Shaping a minibinder against an ATP synthase subunit

A tyrosine stands out from a sheet of valines and isoleucines, with charged residues around the rim. This site belongs to the target, the ATP synthase F1 complex delta/epsilon subunit N-terminal domain-containing protein from the Patescibacteria group.

Target sequence: MSTSAKEFTVRVISPDERLWEGQAVSVSSENSAGKFDILPQHANFVTIIKNTPIVVRTATTGNKTLKYKNAVIVVNYNKVAIYAEL

Starting 68-residue minibinder: EELSKEEELKVVIEAMKNLPGIEEGKALYIVYKAFRKEGISKEEFLKHVKGVAPKDALEWLLKKIDED

The predicted pose of the binder on its target:
């Protein structure tokens, strides 16, 4: 069973270190406007997440739940960068 | 294909133009710290932000950087 066509790259970056990089099927969180989901065909987009879980769903290992004081999520085509402030 | 760090910075700054005012300053500072660790100088970062970010966001960013 193949899901590679339905995945995108996620990088999680902090000022001190690379936290994680991998393939995801979705990224979900909540900003000041409400809850949102990022899927493989998502338009380019930037948002700020404050003290709220960011859930990265993978095809193989289940969910990663990330929570930071502040984070900036940048969607650039099929790549998502999460810039975290601990 | 792989983007250079400068090209990646340009994409991020352009995308941030759609953020509301005060939140843009905070987002810029978070991204600034990340790009400094990646080797982007303060001057190079501010060159790309200048003229793109609202004056309030830029001023807030400059004060935060100076406090560091």
């Amino acid at each position: 069973m193949s899901t590679s066509a339905k995945e995108f790259t996620v990088r999680v970056i902090s000022p001190d270190e690379r936290l994680w990089e991998g393939q995801a099927v979705s990224v979900s969180s909540e900003n000041s406007a409400g809850k949102f989901d990022i899927l493989p065909q998502h338009a380019n987009f930037v948002t700020i997440i404050k003290n709220t879980p960011i859930v990265v769903r993978t095809a193989t290992t289940g969910n990663k739940t990330l929570k930071y004081k502040n984070a900036v999520i940048v969607v650039n085509y099929n790549k998502v960068a999460i810039y975290a402030e601990l | 294909e792989e983007l250079s760090k400068e090209e990646e910075l340009k994409v991020v700054i352009e995308a941030m133009k759609n953020l509301p005012g005060i939140e843009e300053g905070k987002a810029l500072y978070i991204v600034y710290k990340a790009f400094r660790k990646e080797g982007i100088s303060k001057e190079e970062f501010l060159k790309h932000v200048k003229g793109v970010a609202p004056k309030d966001a830029l001023e807030w960013l400059l004060k935060k950087i100076d406090e560091d």

All structures and binding changes here are computed predictions, not laboratory measurements. At the start, binder helices 1 and 2 cover target V46, I48, V72, V74 and the tyrosine, Y83. Each variant is compared with the parent sequence, the best design so far. Substitutions are always in the binder, and target residues are marked as such.

Q: What is the expected binding outcome of A34V?

A: Likely improved. On helix 2, alanine reaches only target Y83, while valine also meets target I13, S14 and P15. Its branched side chain probably fills spare room beside the ring. A34V is carried forward.

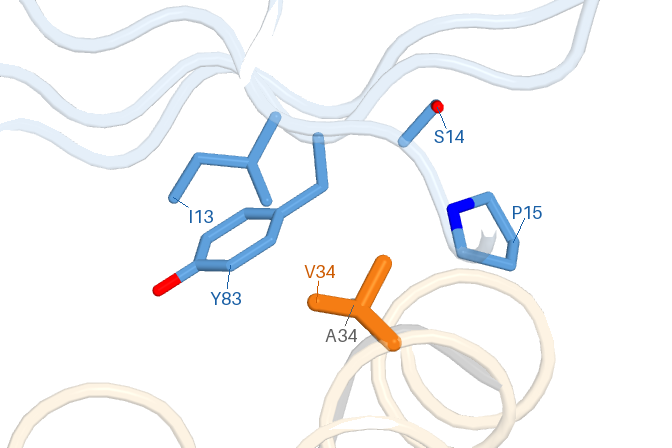
A34V beside target I13, S14, P15 and Y83, with the old side chain gray, the new one orange and target residues blue. The close-ups each come from a single predicted structure, whose polar contacts are dashed; only those that persist from model to model count as bonds in the text.

Q: Which direction does predicted binding move with S4T/D66E?

A: Nowhere; it stays about flat. Neither loop position 4 nor position 66 on helix 4 holds a lasting target contact, before or after. The parent sequence stays.

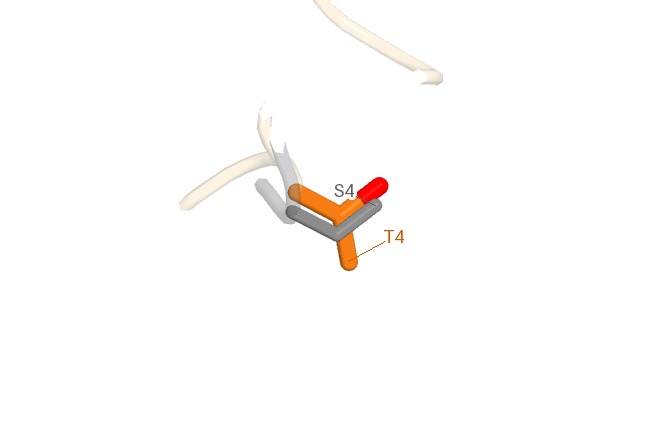
S4T, with no target residue near enough to draw.

Q: Does K26D/A27V make a better or a worse binder?

A: A far worse one, by prediction. On helix 2, K26 lies near the like charge of target K50, and A27 rests on target I48 and V72. The variant cannot be placed reliably, so no new contacts explain the result. Valine may crowd a tight spot, but neither substitution is tested alone.

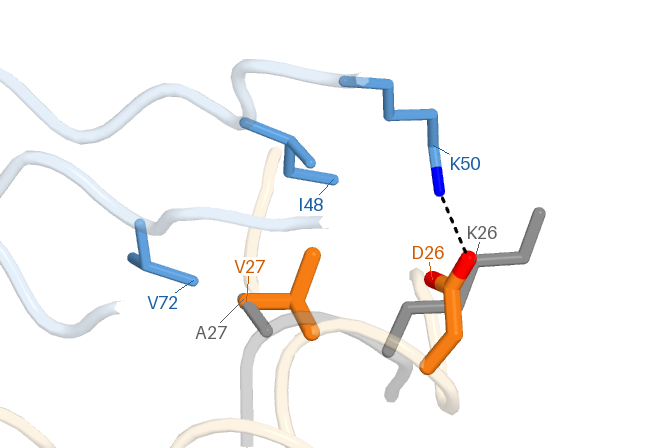
K26D/A27V with target I48, K50 and V72.

Q: Is binding lost with F35L?

A: Yes, predicted binding declines. F35 on helix 2 leans against target Y83, whereas leucine finds no stable partner. The aromatic ring seems to supply reach that leucine lacks.

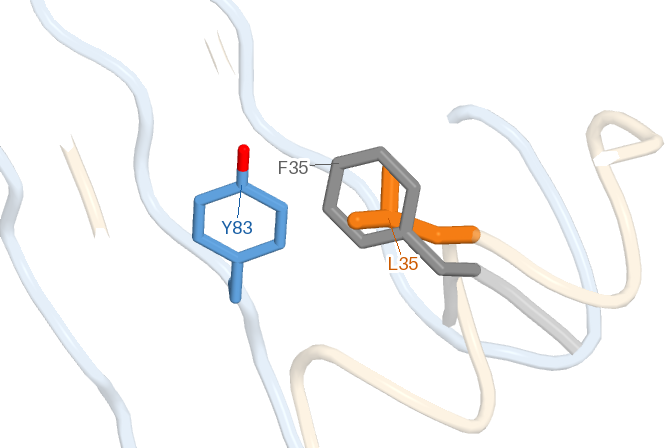
F35L with target Y83.

Q: If you tried A15L, what outcome would you anticipate?

A: A predicted improvement. Alanine on helix 1 only grazes target V46 and V74, while leucine settles onto that V46, plausibly burying more nonpolar surface. Binder I30 also gains contact with target E85. A15L joins the parent sequence.

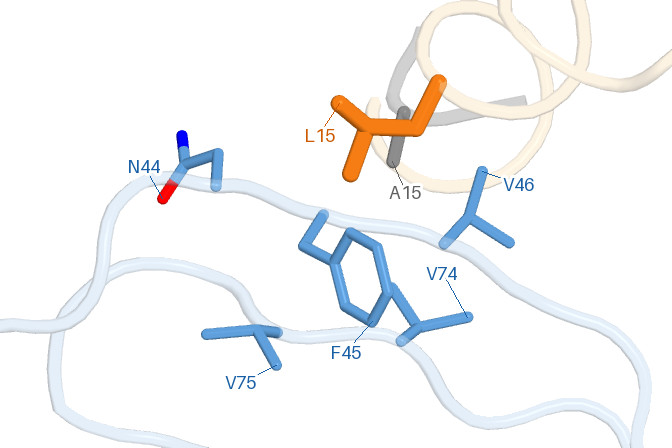
A15L with target N44, F45, V46 and V74.

Q: How is V31F expected to bind relative to the parent sequence?

A: Likely less well. Valine on helix 2 touches target Y83, and phenylalanine adds target V72 and V74. The extra contacts do not explain the decline, though the ring may be too bulky for the helix to sit comfortably.

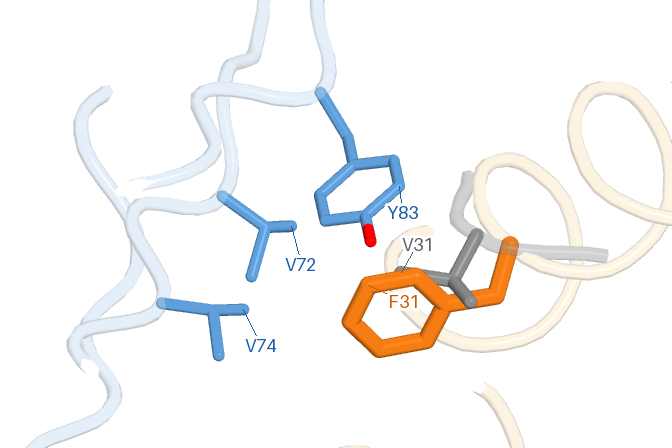
V31F with target V72, V74 and Y83.

Q: Which way does modelled binding move with E23F?

A: Sharply downward. E23 on helix 2 lies against target I48 and forms a salt bridge with target K50. Phenylalanine keeps neither interaction, and binder V31 loses target Y83. This rim position appears to suit a flexible acidic side chain better than a ring.

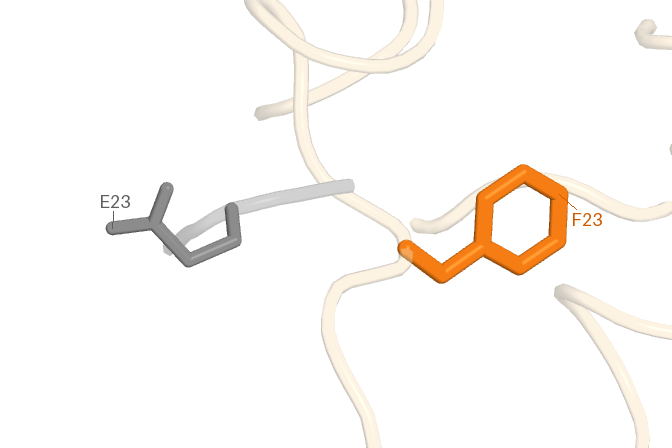
E23F, with the old binder laid onto the new pose and no target residue near enough to draw.

Q: Would you judge E23W to give a better or a worse binder?

A: A worse binder in the model. Tryptophan also gives up target I48 and K50. Binder I22 picks up target T47 and I48, which may cushion the loss compared with phenylalanine.

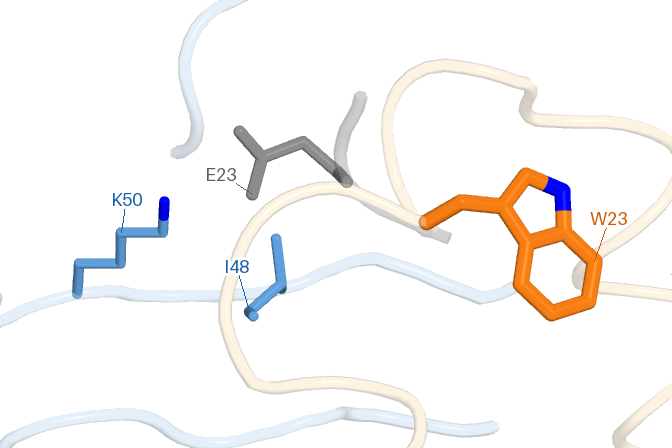
E23W with target I48 and K50.

Q: Is binding lost with L19F/V34L/F35S?

A: Yes, predicted binding falls steeply. In the parent sequence, loop residue L19 covers target V46, T47 and I48, while V34 and F35 both meet target Y83. No trustworthy arrangement emerges for the variant. Removing the ring at 35 may contribute, as F35L suggests, but the effects cannot be separated.

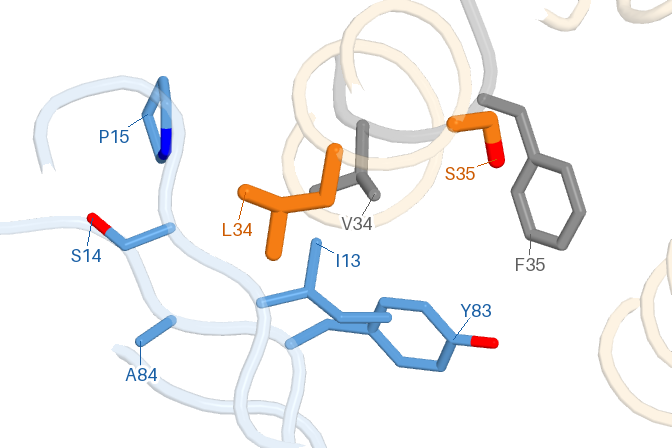
V34L/F35S with target I13, S14, P15 and Y83.

Q: What would you anticipate from A27L/V31L/V34S?

A: A large predicted decline. The leucines on helix 2 keep their predecessors' partners, but serine retains only target Y83, giving up target I13, S14 and P15. Binder E23 slips off target I48, although K37 gains target D16. Lost packing at 34 and added bulk nearby could both matter.

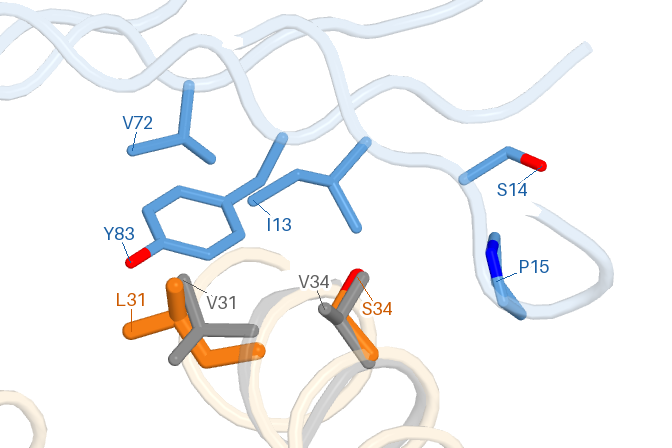
V31L/V34S with target I13, P15, V72 and Y83.

Q: What is the expected outcome of L19M/V31M?

A: Likely much impaired. M19 keeps target I48 but lets go of target V46 and T47, and M31 only brushes target Y83. Binder V34 also loses target I13. Flexible methionines may fit these surfaces less snugly than branched side chains do.

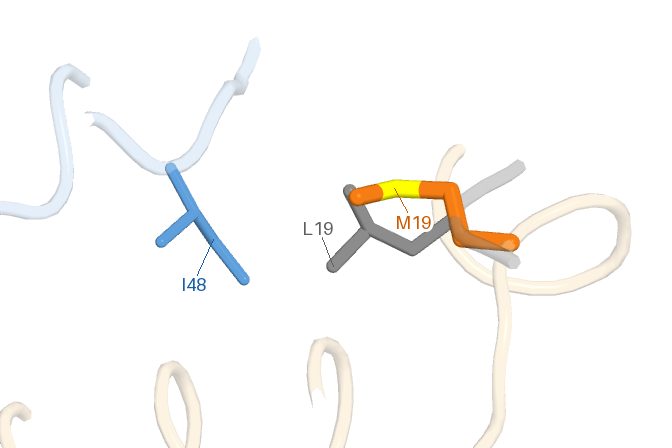
L19M with target I48, the old binder laid onto the new pose.

Q: In which direction does K5P/M16L/E38Q move predicted binding?

A: Upward. On helix 1, proline removes a positive charge near target R11 and R18, and L16 rests on target V46, which methionine only skims. Position 38 on helix 2 hardly reaches target I13 either way. Less repulsion and firmer packing are both plausible causes, and all three substitutions are kept.

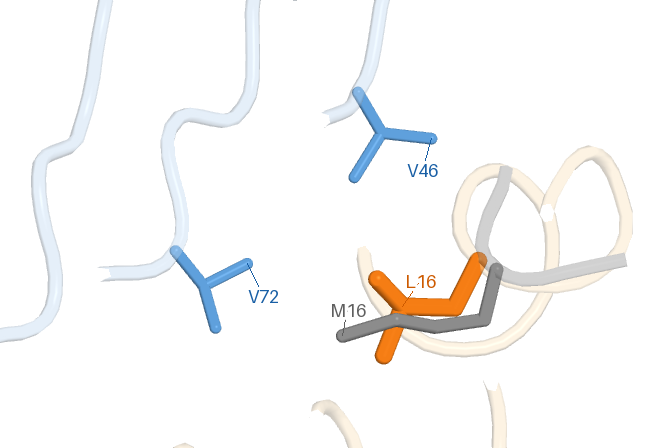
M16L with target V46 and V72.

Q: Does L16R/N18H/L19F turn this into a better or a worse binder?

A: A much worse one, as modelled. Positions 16 and 18 on helix 1 lose touch with target V46, and F19 trades that valine for target T47 while keeping target I48. Binder A27 loses its packing too. Although L15 regains target V46, a charge and larger rings may be a poor match for this nonpolar patch.

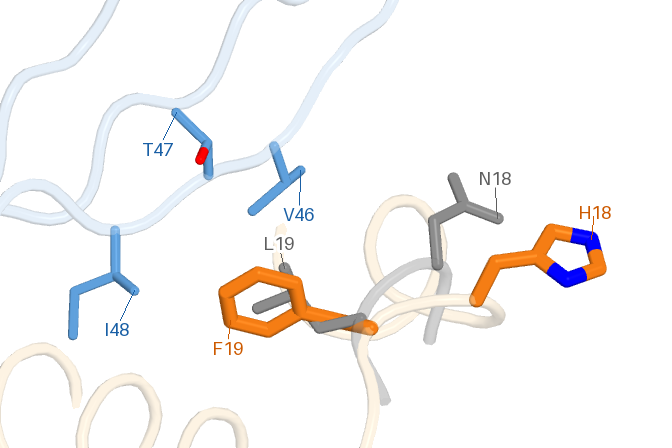
N18H/L19F with target V46, T47 and I48.

Q: Is binding lost with L19Y/V34S/F35Y?

A: Yes, a large drop is predicted. Y19 forms hydrogen bonds to target T47 and the backbone of target V46, and Y35 stays on target Y83. However, S34 loses target S14 and P15, binder V12 leaves target Y83, and E23 leaves target I48. The new hydrogen bonds apparently do not repay the lost packing.

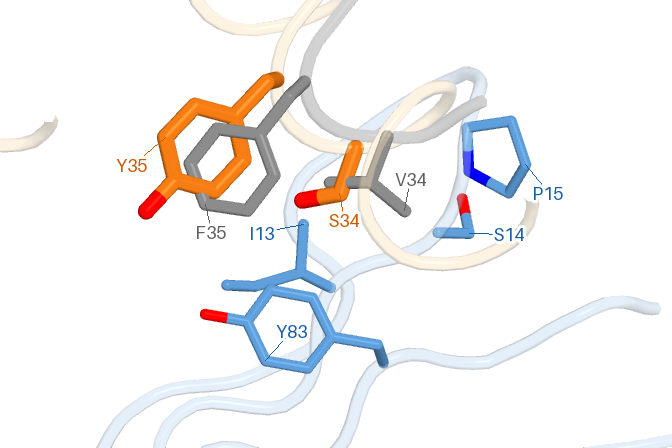
V34S/F35Y with target I13, S14, P15 and Y83.

Q: If you tried L15M/E24R, what would you expect?

A: An improvement in computed binding. Methionine keeps target N44 and V74 and exchanges target N76 for F45, while position 24 on helix 2 has no lasting partner either way. Binder L19 gains target T47 and K26 gains target I48, as L16 and A27 lose contacts. This reshuffling points to no single cause. Both substitutions enter the parent sequence.

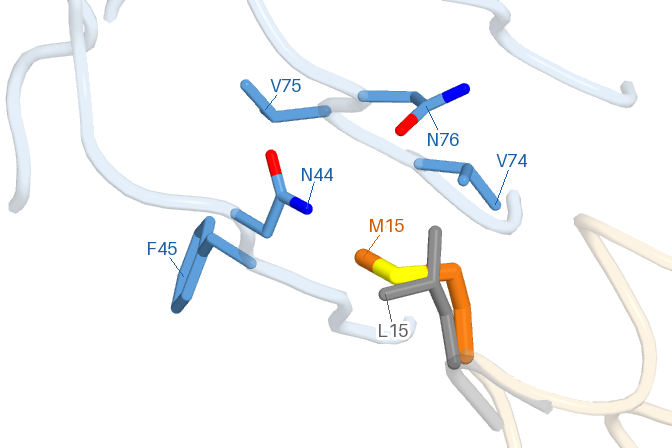
L15M with target N44, F45, V74 and N76.

Q: What binding outcome is expected for H48N?

A: Likely comparable to the parent sequence, which is retained. Neither side chain at this helix 3 position engages the target consistently.

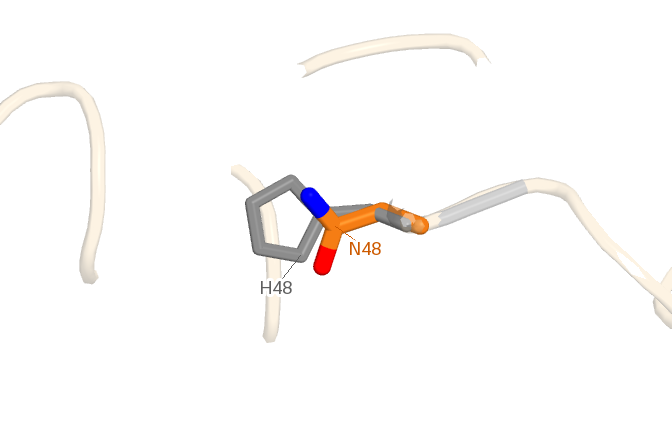
H48N, with no target residue near enough to draw.

Q: Where does predicted binding go with M15L/I30T/V49A?

A: Upward. The restored L15 meets target N44 and V46. On helix 2, T30 keeps target N70 and V72 but releases target Y83 and E85; a smaller, polar residue may suit that partly polar edge. Position 49 on helix 3 stays out of the interface. Binder V12, K26 and V31 gain target V74, N70 and V72, respectively, suggesting closer seating. The substitutions are carried forward together, with no individual credit.

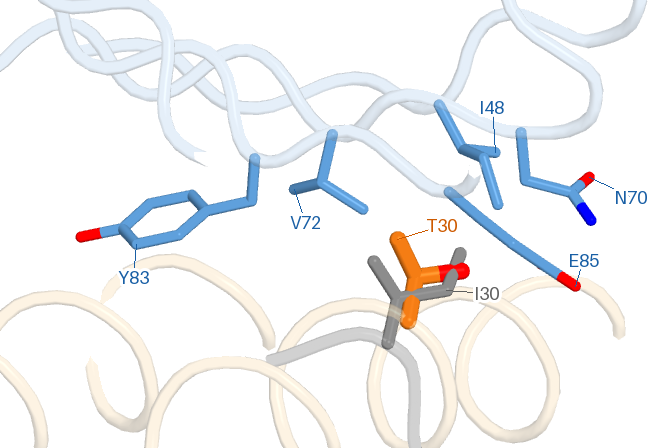
I30T with target N70, V72, Y83 and E85.

Q: Could you assess whether L15A/E23K gives a better or a worse binder?

A: A worse binder, by prediction. Alanine gives up leucine's packing and only grazes target V46 and V74. K23 keeps glutamate's hydrogen bond to target S32 but loses target I48, and it reverses the charge. Earlier variants at both positions suggest that either substitution could hurt.

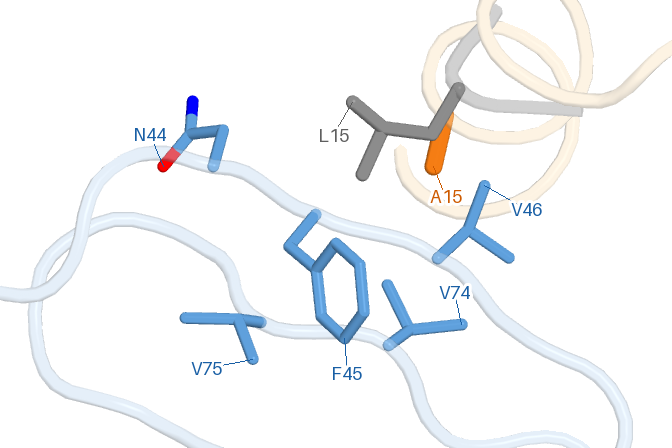
L15A with target N44, F45, V46 and V74.

The best design overall carries K5P/A15L/M16L/E24R/I30T/A34V/E38Q/V49A. It is predicted to bind far better than the start, with a confidently modelled interface.

Final sequence: EELSPEEELKVVIELLKNLPGIERGKALYTVYKVFRKQGISKEEFLKHAKGVAPKDALEWLLKKIDED

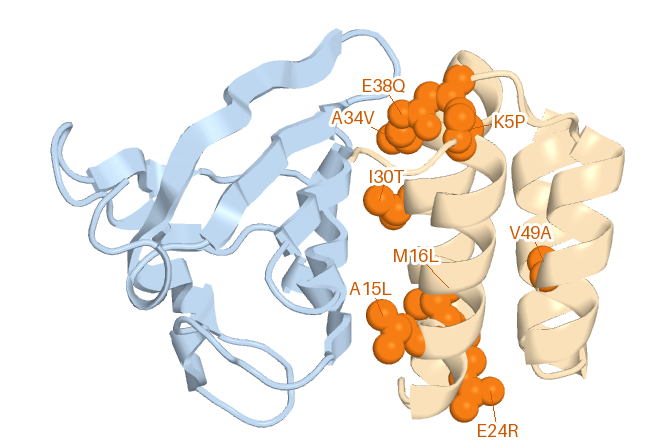
The final complex, with the target pale blue, the binder pale orange and side chains that differ from the start as orange spheres.

The predictions favor closely fitted nonpolar side chains around target Y83: valine at binder positions 31 and 34, and phenylalanine at 35. Near target V46, they favor leucine or methionine at 15 and the retention of L19, although 19 only changes alongside other positions. At the rim they favor glutamate at 23. The best model also pairs binder E2 and E8 with target R11, K33 with target E85, and K37 with target D16. P5, L16 and T30 have support only as parts of combinations.

The predictions argue against aromatic rings at 23 or 31, alanine at 15 and leucine at 35. Combinations that enlarge A27, put serine at 34 or put arginine at 16 also fare poorly.